# A nanobody against mitochondrial elongation factor Ts

The starting design is a 120-residue nanobody with no reliably predicted position on its target, mitochondrial elongation factor Ts from Dictyostelium discoideum. All structures and outcomes here are computed predictions, untested by experiment.

Target sequence: PTELVVQLRKKTQSPVQECKKALQASNNDMDGAIKWLLEKGKATAEKLKSRVSAEGIISVLVDSGSGKAVILEMNSETDFVSRGDIFRNLARDISKATLSNPISGGKLAENGILELDPTQVENIYPIKINITNEDGVAEEMTIKDSIVRIVSKLRENIVIRRASFIQPLNNNNNNSKSYISSYAHDSTSEKKDVGRLGSIVQFEYQGDCNNMNSLKEFANQLAIHIVSNSPSVVTVNDIPSSVLEECKNNNKNPESLYDDMVLYEQSYMYSPDHSVKQYLEILSEKLGIKNLSVKTFRRYAIGETAERV

Starting nanobody: QLQLVESGGGLVQAGGSMRLSCAASGTFSDKAMGWHRQAPGKQRELVARIYTGSKDYDDSVKGRFTISRDNTKNTVYLQMNSLKVEDTAVYYCAAGAYTGYNSGYEYDYWGQGTQVTVSS

A model of the two together, with the target as the first chain:
Amino acid sequence: PTELVVQLRKKTQSPVQECKKALQASNNDMDGAIKWLLEKGKATAEKLKSRVSAEGIISVLVDSGSGKAVILEMNSETDFVSRGDIFRNLARDISKATLSNPISGGKLAENGILELDPTQVENIYPIKINITNEDGVAEEMTIKDSIVRIVSKLRENIVIRRASFIQPLNNNNNNSKSYISSYAHDSTSEKKDVGRLGSIVQFEYQGDCNNMNSLKEFANQLAIHIVSNSPSVVTVNDIPSSVLEECKNNNKNPESLYDDMVLYEQSYMYSPDHSVKQYLEILSEKLGIKNLSVKTFRRYAIGETAERV
Amino acid sequence: QLQLVESGGGLVQAGGSMRLSCAASGTFSDKAMGWHRQAPGKQRELVARIYTGSKDYDDSVKGRFTISRDNTKNTVYLQMNSLKVEDTAVYYCAAGAYTGYNSGYEYDYWGQGTQVTVSS
Repeated sequence: PTELVVQLRKKTQSPVQECKKALQASNNDMDGAIKWLLEKGKATAEKLKSRVSAEGIISVLVDSGSGKAVILEMNSETDFVSRGDIFRNLARDISKATLSNPISGGKLAENGILELDPTQVENIYPIKINITNEDGVAEEMTIKDSIVRIVSKLRENIVIRRASFIQPLNNNNNNSKSYISSYAHDSTSEKKDVGRLGSIVQFEYQGDCNNMNSLKEFANQLAIHIVSNSPSVVTVNDIPSSVLEECKNNNKNPESLYDDMVLYEQSYMYSPDHSVKQYLEILSEKLGIKNLSVKTFRRYAIGETAERV
Repeated sequence: QLQLVESGGGLVQAGGSMRLSCAASGTFSDKAMGWHRQAPGKQRELVARIYTGSKDYDDSVKGRFTISRDNTKNTVYLQMNSLKVEDTAVYYCAAGAYTGYNSGYEYDYWGQGTQVTVSS
């Protein structure tokens, strides 16, 4: 009956035709129809997993109170889906969930950043899904189940391609303070946490900063610099040995490689007469702090090679 | 204790070119590296400095001299083109630290120097 179809559609946000099939298969039992739709969604998601998903967004989120941050790439098959509120809200909800839960089993990289296995992100529960239904109701379910539901609704493969997680500083020197900034490029809303490019940056320093607004402004500007200038490592000492070996084998001076790869070596976008390293030292002096440094960063862009090392 | 050894100096005619090398006994990736020179009867003066990607030159050599480095070889270079008689000096390689905007750079390690003589 039409009334049951309307109720089921409101509850599940499933297409009308699928709601009709679910009620027919369940003899108009609402709970049975909901279960039918869930199992159908799982089968549909399994069928769609092989499809290429090259469009998407980058989500960045910082929790200043806990000193945590996440950067996440989520892909869809078309940019029509990736520009939509359903897809973007899902990415935000996933990012919030990854900040709220400890994640075990990821690969811990140097400086405490955690490279997340997508399946671990998918199993975090509970998650609030801010998917626009007619009632605006959020439901608690795993990230995995929320993706399954959205895939069955949108009929496109959706994958979490990668995520990186900045953890709070280890207090081993007890006087270190941190600040984390982020940037997402091509954000068109008052929420500037999703885009086609993004970065998260963790800073470390000692002492009492005499002007936190200036530090925050610089931190935000450096996140923009990282998106714009595409560094992959913080210092020359962080360059992978394989990259250095290639330069040696070609008998080339690696100095031009430094401008391409090394954050500290780059001309700072907002003060081009200074390298980023030089500017950090100038700012440390101005702010009355010591050893202002970049502990770690990550930059994601849609369509780039997935892993940065 | 970082040790610095200069090489590449010698005699050259005005208008010519020369490249100086400074080999370091260890890494200097975190240090400011500089070339200084001292002409007869004059005080030692900075010629060029490199600190990470930032390069600075004395006005008298801008456009003619280029400082560069190769961290994998622990070597800093000074390429000198369009040499003039007044470029005649002992050239010293130095390593140090940035001590602040107002205080500038302090060089703690010095090479023994290499003579550059530019003839007319």

Residues are numbered sequentially along each chain, not by an antibody scheme. Each variant is compared with the parent sequence, the best design so far.

## A97E

Would A97E, in CDR3, help or hurt the interaction? It is predicted to help. With Ala97 the binder has no settled pose, whereas Glu97 forms a salt bridge with the target's Arg9. Pairing with this positive helix residue plausibly anchors the loop, and the mutation is kept.

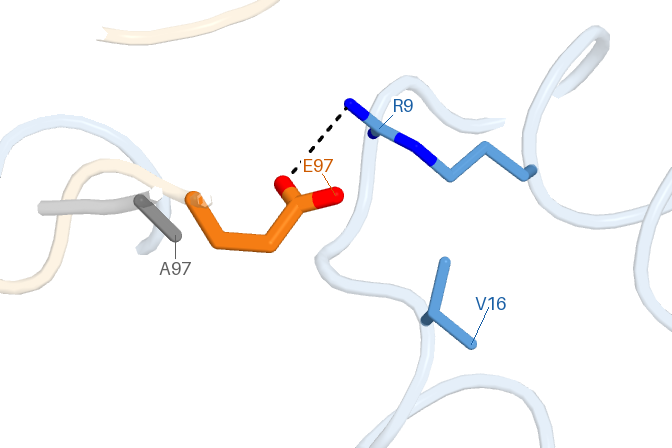
A97E near target Arg9 and Val16, with the old binder overlaid on the new pose, the old side chain gray, the new orange and target residues blue. Throughout, dashed lines are the polar contacts of just the one model drawn; the text goes by what most predictions agree on, which may be fewer bonds.

## D30F

Suppose we swap in D30F, in CDR1: is that an upgrade? No, a large predicted downgrade. The parent's Asp30 also pairs with target Arg9. Phenylalanine cannot supply that charge, which may be why the pose becomes uncertain. Asp30 stays.

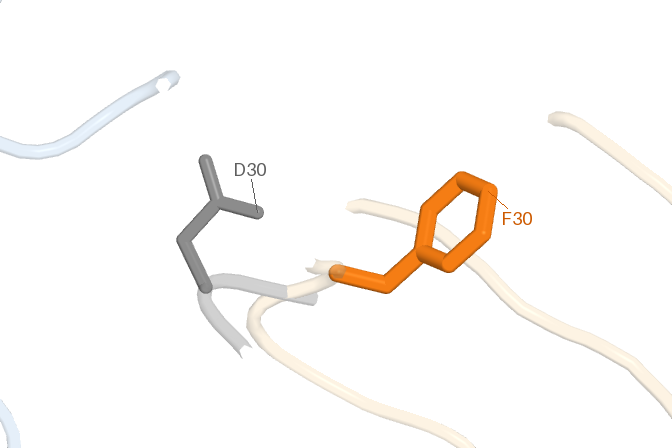
D30F, with the old binder overlaid on the new pose.

## Y51L

Is Y51L, in CDR2, an upgrade or a downgrade? A steep downgrade in predicted binding. Tyr51 rests against the target's Phe80, while the leucine variant has no dependable placement. Leucine is hydrophobic too, so tyrosine's ring or reach probably matters.

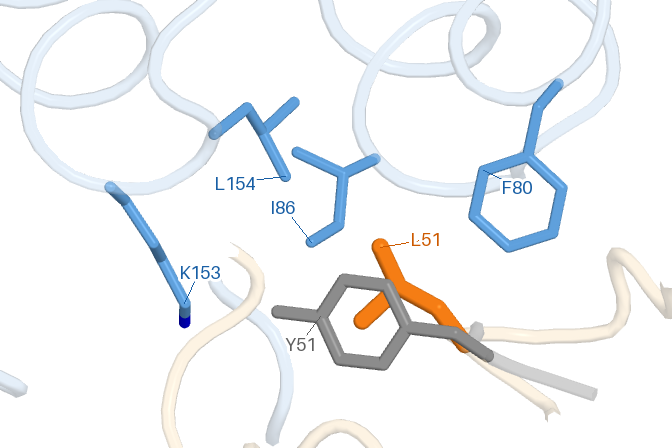
Y51L with target Phe80, Ile86, Lys153 and Leu154.

## S54T

How does S54T, in CDR2, affect the bound state? The modelled complex is greatly destabilised. Ser54 hydrogen-bonds to the backbone of target Phe80 and nestles against Phe80 and Arg83. Threonine keeps the hydroxyl, yet no clear pose survives, suggesting little room for its extra methyl group.

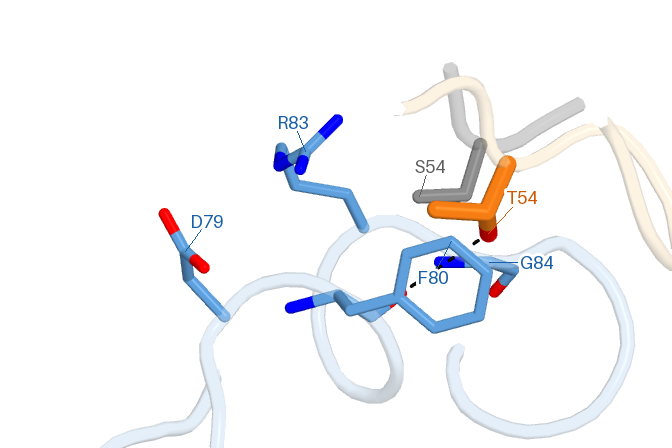
S54T with target Asp79, Phe80, Arg83 and Gly84.

## Y101R

Is the nanobody a worse binder after Y101R, in CDR3? Yes, it is predicted to bind far worse. Tyr101 lies against the target's Thr78 and Phe80, and with arginine the placement is unresolved. A flexible, charged chain seems a poor substitute for a ring here.

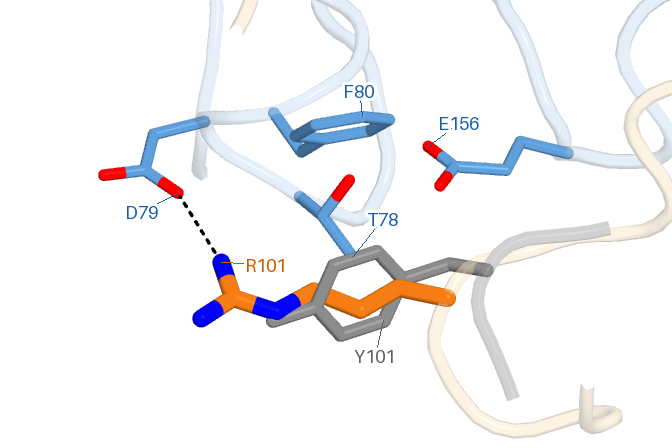
Y101R with target Thr78, Asp79, Phe80 and Glu156.

## T52R and T99I

Would T52R in CDR2, with T99I in CDR3, help or hurt? They are predicted to hurt badly. Thr52 shares a backbone hydrogen bond with target Asp85 and leans on target Ile86, while Thr99 only grazes target Arg155. The variant finds no convincing pose. Arginine may crowd the site, but either mutation could be responsible.

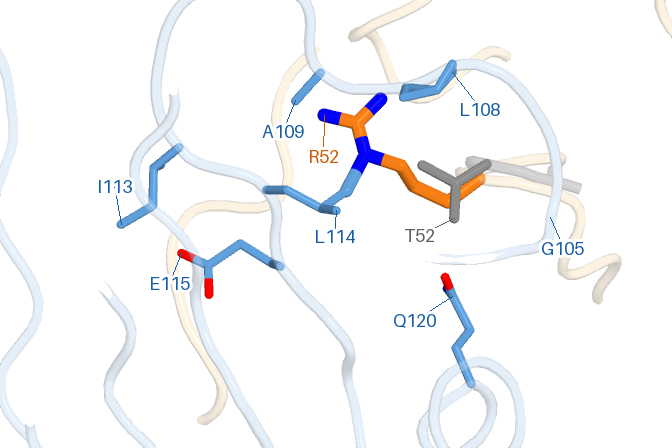
T52R, with the old binder overlaid on the new pose, near target residues including Leu108, Ile113 and Glu115.

## K31Y and T99M

Suppose we combine K31Y in CDR1 with T99M in CDR3: is that an upgrade? Yes, a predicted upgrade. Lys31 holds a positive charge near target Arg9; Tyr31 removes it and just brushes target Val16. Met99 packs against target Arg155, which threonine hardly reaches.

Elsewhere, the binder's Tyr51 gains contact with target Leu154, and its Glu97 meets target Pro15 but loses the Arg9 salt bridge. Less repulsion and fuller packing may both contribute, though their shares cannot be separated. Both mutations carry forward.

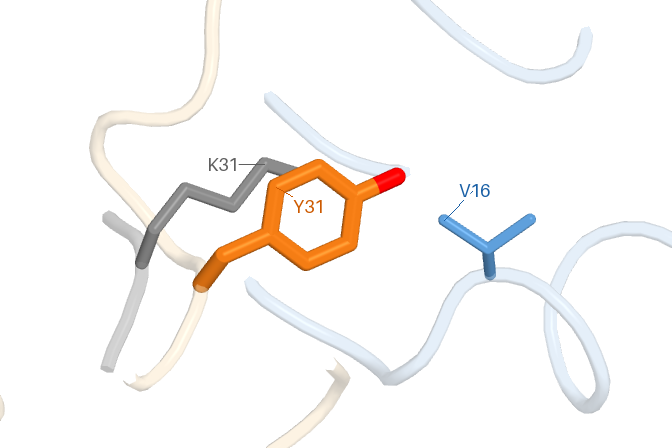
K31Y beside target Val16.

## T52G

Is T52G an upgrade or a downgrade? A downgrade, by prediction. Glycine keeps the backbone bond to target Asp85 but has no side chain to lay against Ile86. Neighbouring contacts rearrange: the binder's Tyr51 trades target Phe80 for Ile86 and Lys153, and its Ser54 stops packing against target Arg83. Those losses, perhaps with added flexibility, appear to outweigh the gains.

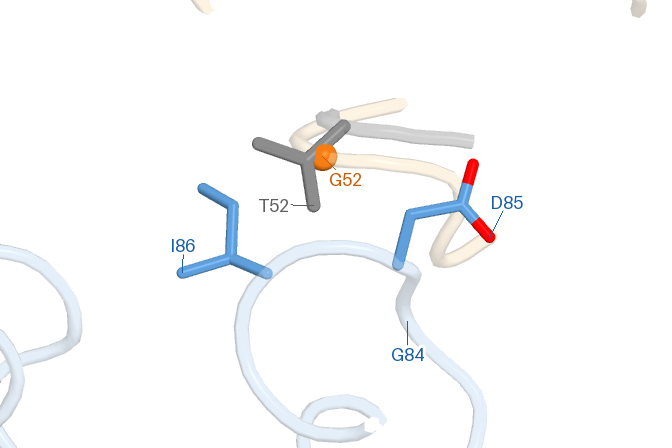
T52G with target Gly84, Asp85 and Ile86.

## T52S

What does T52S do to the bound state? The modelled complex is slightly stabilised. Serine preserves threonine's contacts and adds hydrogen bonds to the backbone of target Asp85 and Ile86, while the binder's Tyr51 also reaches Ile86. A small hydroxyl side chain seems to fit best, offering bonds glycine lacks with less bulk than threonine. Ser52 joins the parent sequence.

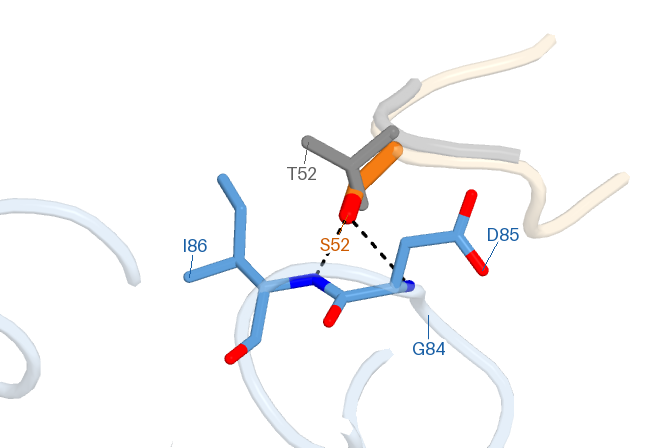
T52S with target Gly84, Asp85 and Ile86.

## R49M and K55V

Is binding worse after R49M and K55V, both in CDR2? No, it is predicted to be about the same. Met49 settles against target Phe80, which Arg49 only skims, but the pair brings no net benefit. Val55 retains lysine's hydrogen bond to target Arg83, made through the binder's backbone. Neither mutation is kept.

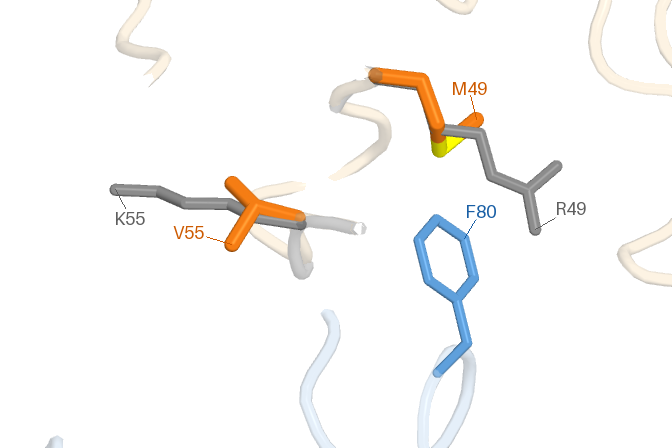
K55V and R49M with target Phe80.

## K55T and Y105W

Would K55T in CDR2, with Y105W in CDR3, help or hurt? They are expected to help. Thr55 maintains the backbone bond to target Arg83. Tyr105 has no consistent contact, whereas the larger Trp105 reaches target Phe80. The binder's Asp30 also no longer sits near the like-charged target Glu134. Added aromatic packing is a plausible explanation, although neither mutation is tested alone. Both are retained.

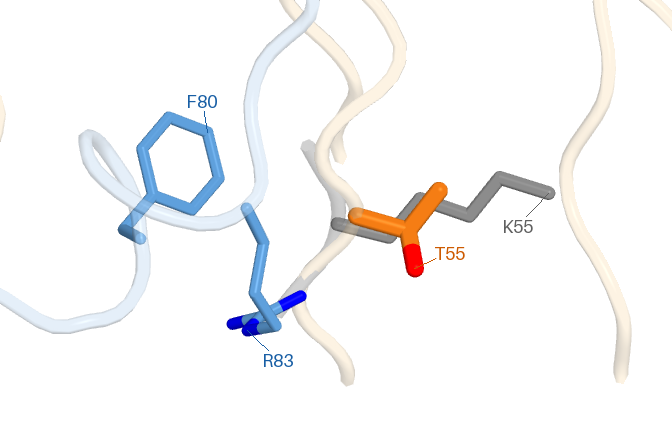
K55T with target Phe80 and Arg83.

## D56I and M99N

Suppose we introduce D56I in CDR2 and M99N in CDR3: is that an upgrade? No, a severe predicted downgrade. In this parent, Asp56 lies against target Phe80 and Met99 against target Pro15; the variant cannot be placed reliably. Branched isoleucine may fit poorly, or short, polar asparagine may forfeit methionine's packing.

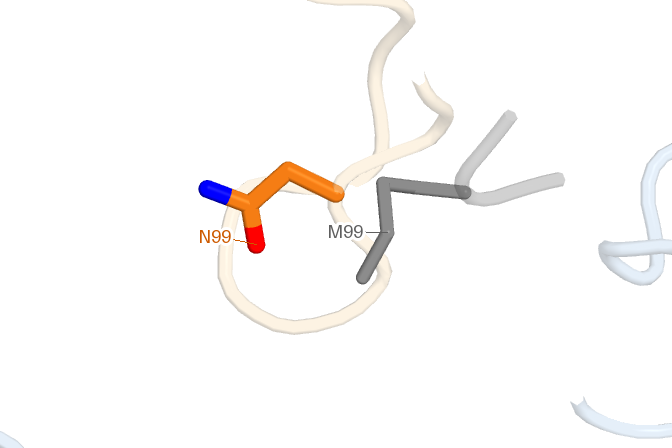
M99N, with the old binder overlaid on the new pose.

## D30H and Y51E

Is D30H with Y51E an upgrade or a downgrade? A large downgrade in computed binding. Asp30 now only lightly touches the target's Arg9, Gln13, Thr132 and Lys153, while Tyr51 covers target Phe80 and Ile86. No trustworthy pose remains after the mutations. Losing the ring would fit the Y51L result, but histidine may contribute too.

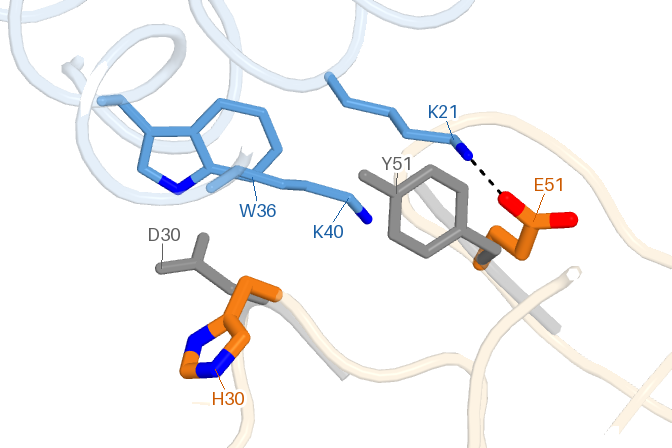
D30H and Y51E, with the old binder overlaid on the new pose, near target Lys21, Trp36 and Lys40.

## Y98R

How would you characterise the impact of Y98R, in CDR3? The predicted bound state is strongly destabilised. Tyr98 sits against the target's Phe80 and Leu154. In a shifted pose, Arg98 instead meets target Pro15, forms a salt bridge with Glu18 and hydrogen-bonds to the Ser152 backbone, while approaching the positive Arg155. The binder's Tyr101 loses target Thr78 and Phe80, and its Tyr51 loses Ile86. The new polar contacts apparently cannot repay the lost aromatic packing.

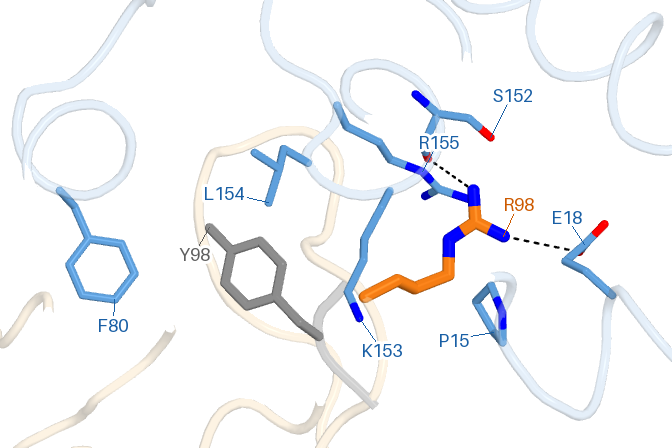
Y98R with target residues including Pro15, Glu18, Phe80, Ser152 and Arg155.

## What this target wants

The best design carries K31Y, T52S, K55T, A97E, T99M and Y105W. It has a confidently modelled interface and is predicted to bind far better than the start.

Final nanobody: QLQLVESGGGLVQAGGSMRLSCAASGTFSDYAMGWHRQAPGKQRELVARIYSGSTDYDDSVKGRFTISRDNTKNTVYLQMNSLKVEDTAVYYCAAGEYMGYNSGWEYDYWGQGTQVTVSS

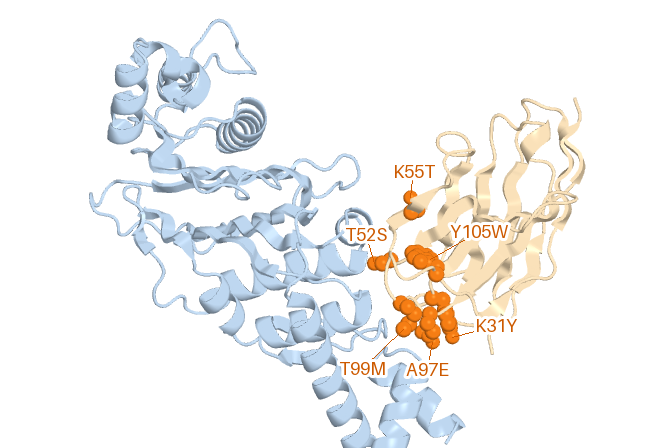
The final complex, with the target pale blue, the binder pale orange and side chains that differ from the start as orange spheres.

The predictions favour surrounding the target's helical Phe80 with aromatic side chains: Tyr51, Tyr98, Tyr101 and Trp105, with the binder's Asp56 alongside. In CDR2 they favour small serines at 52 and 54 that hydrogen-bond to the target backbone. Position 55 bonds through its own backbone and appears more tolerant.

They also favour glutamate at binder position 97, which in the final model pairs with target Arg9 again, contacts Pro15 and bonds to the Val16 backbone. An uncharged Tyr31 and a long, nonpolar Met99 are supported as a pair.

The predictions argue against trading the binder's tyrosines at 51, 98 or 101 for aliphatic or charged residues, enlarging Ser54, removing the side chain at 52, or replacing Asp30 with a bulky ring.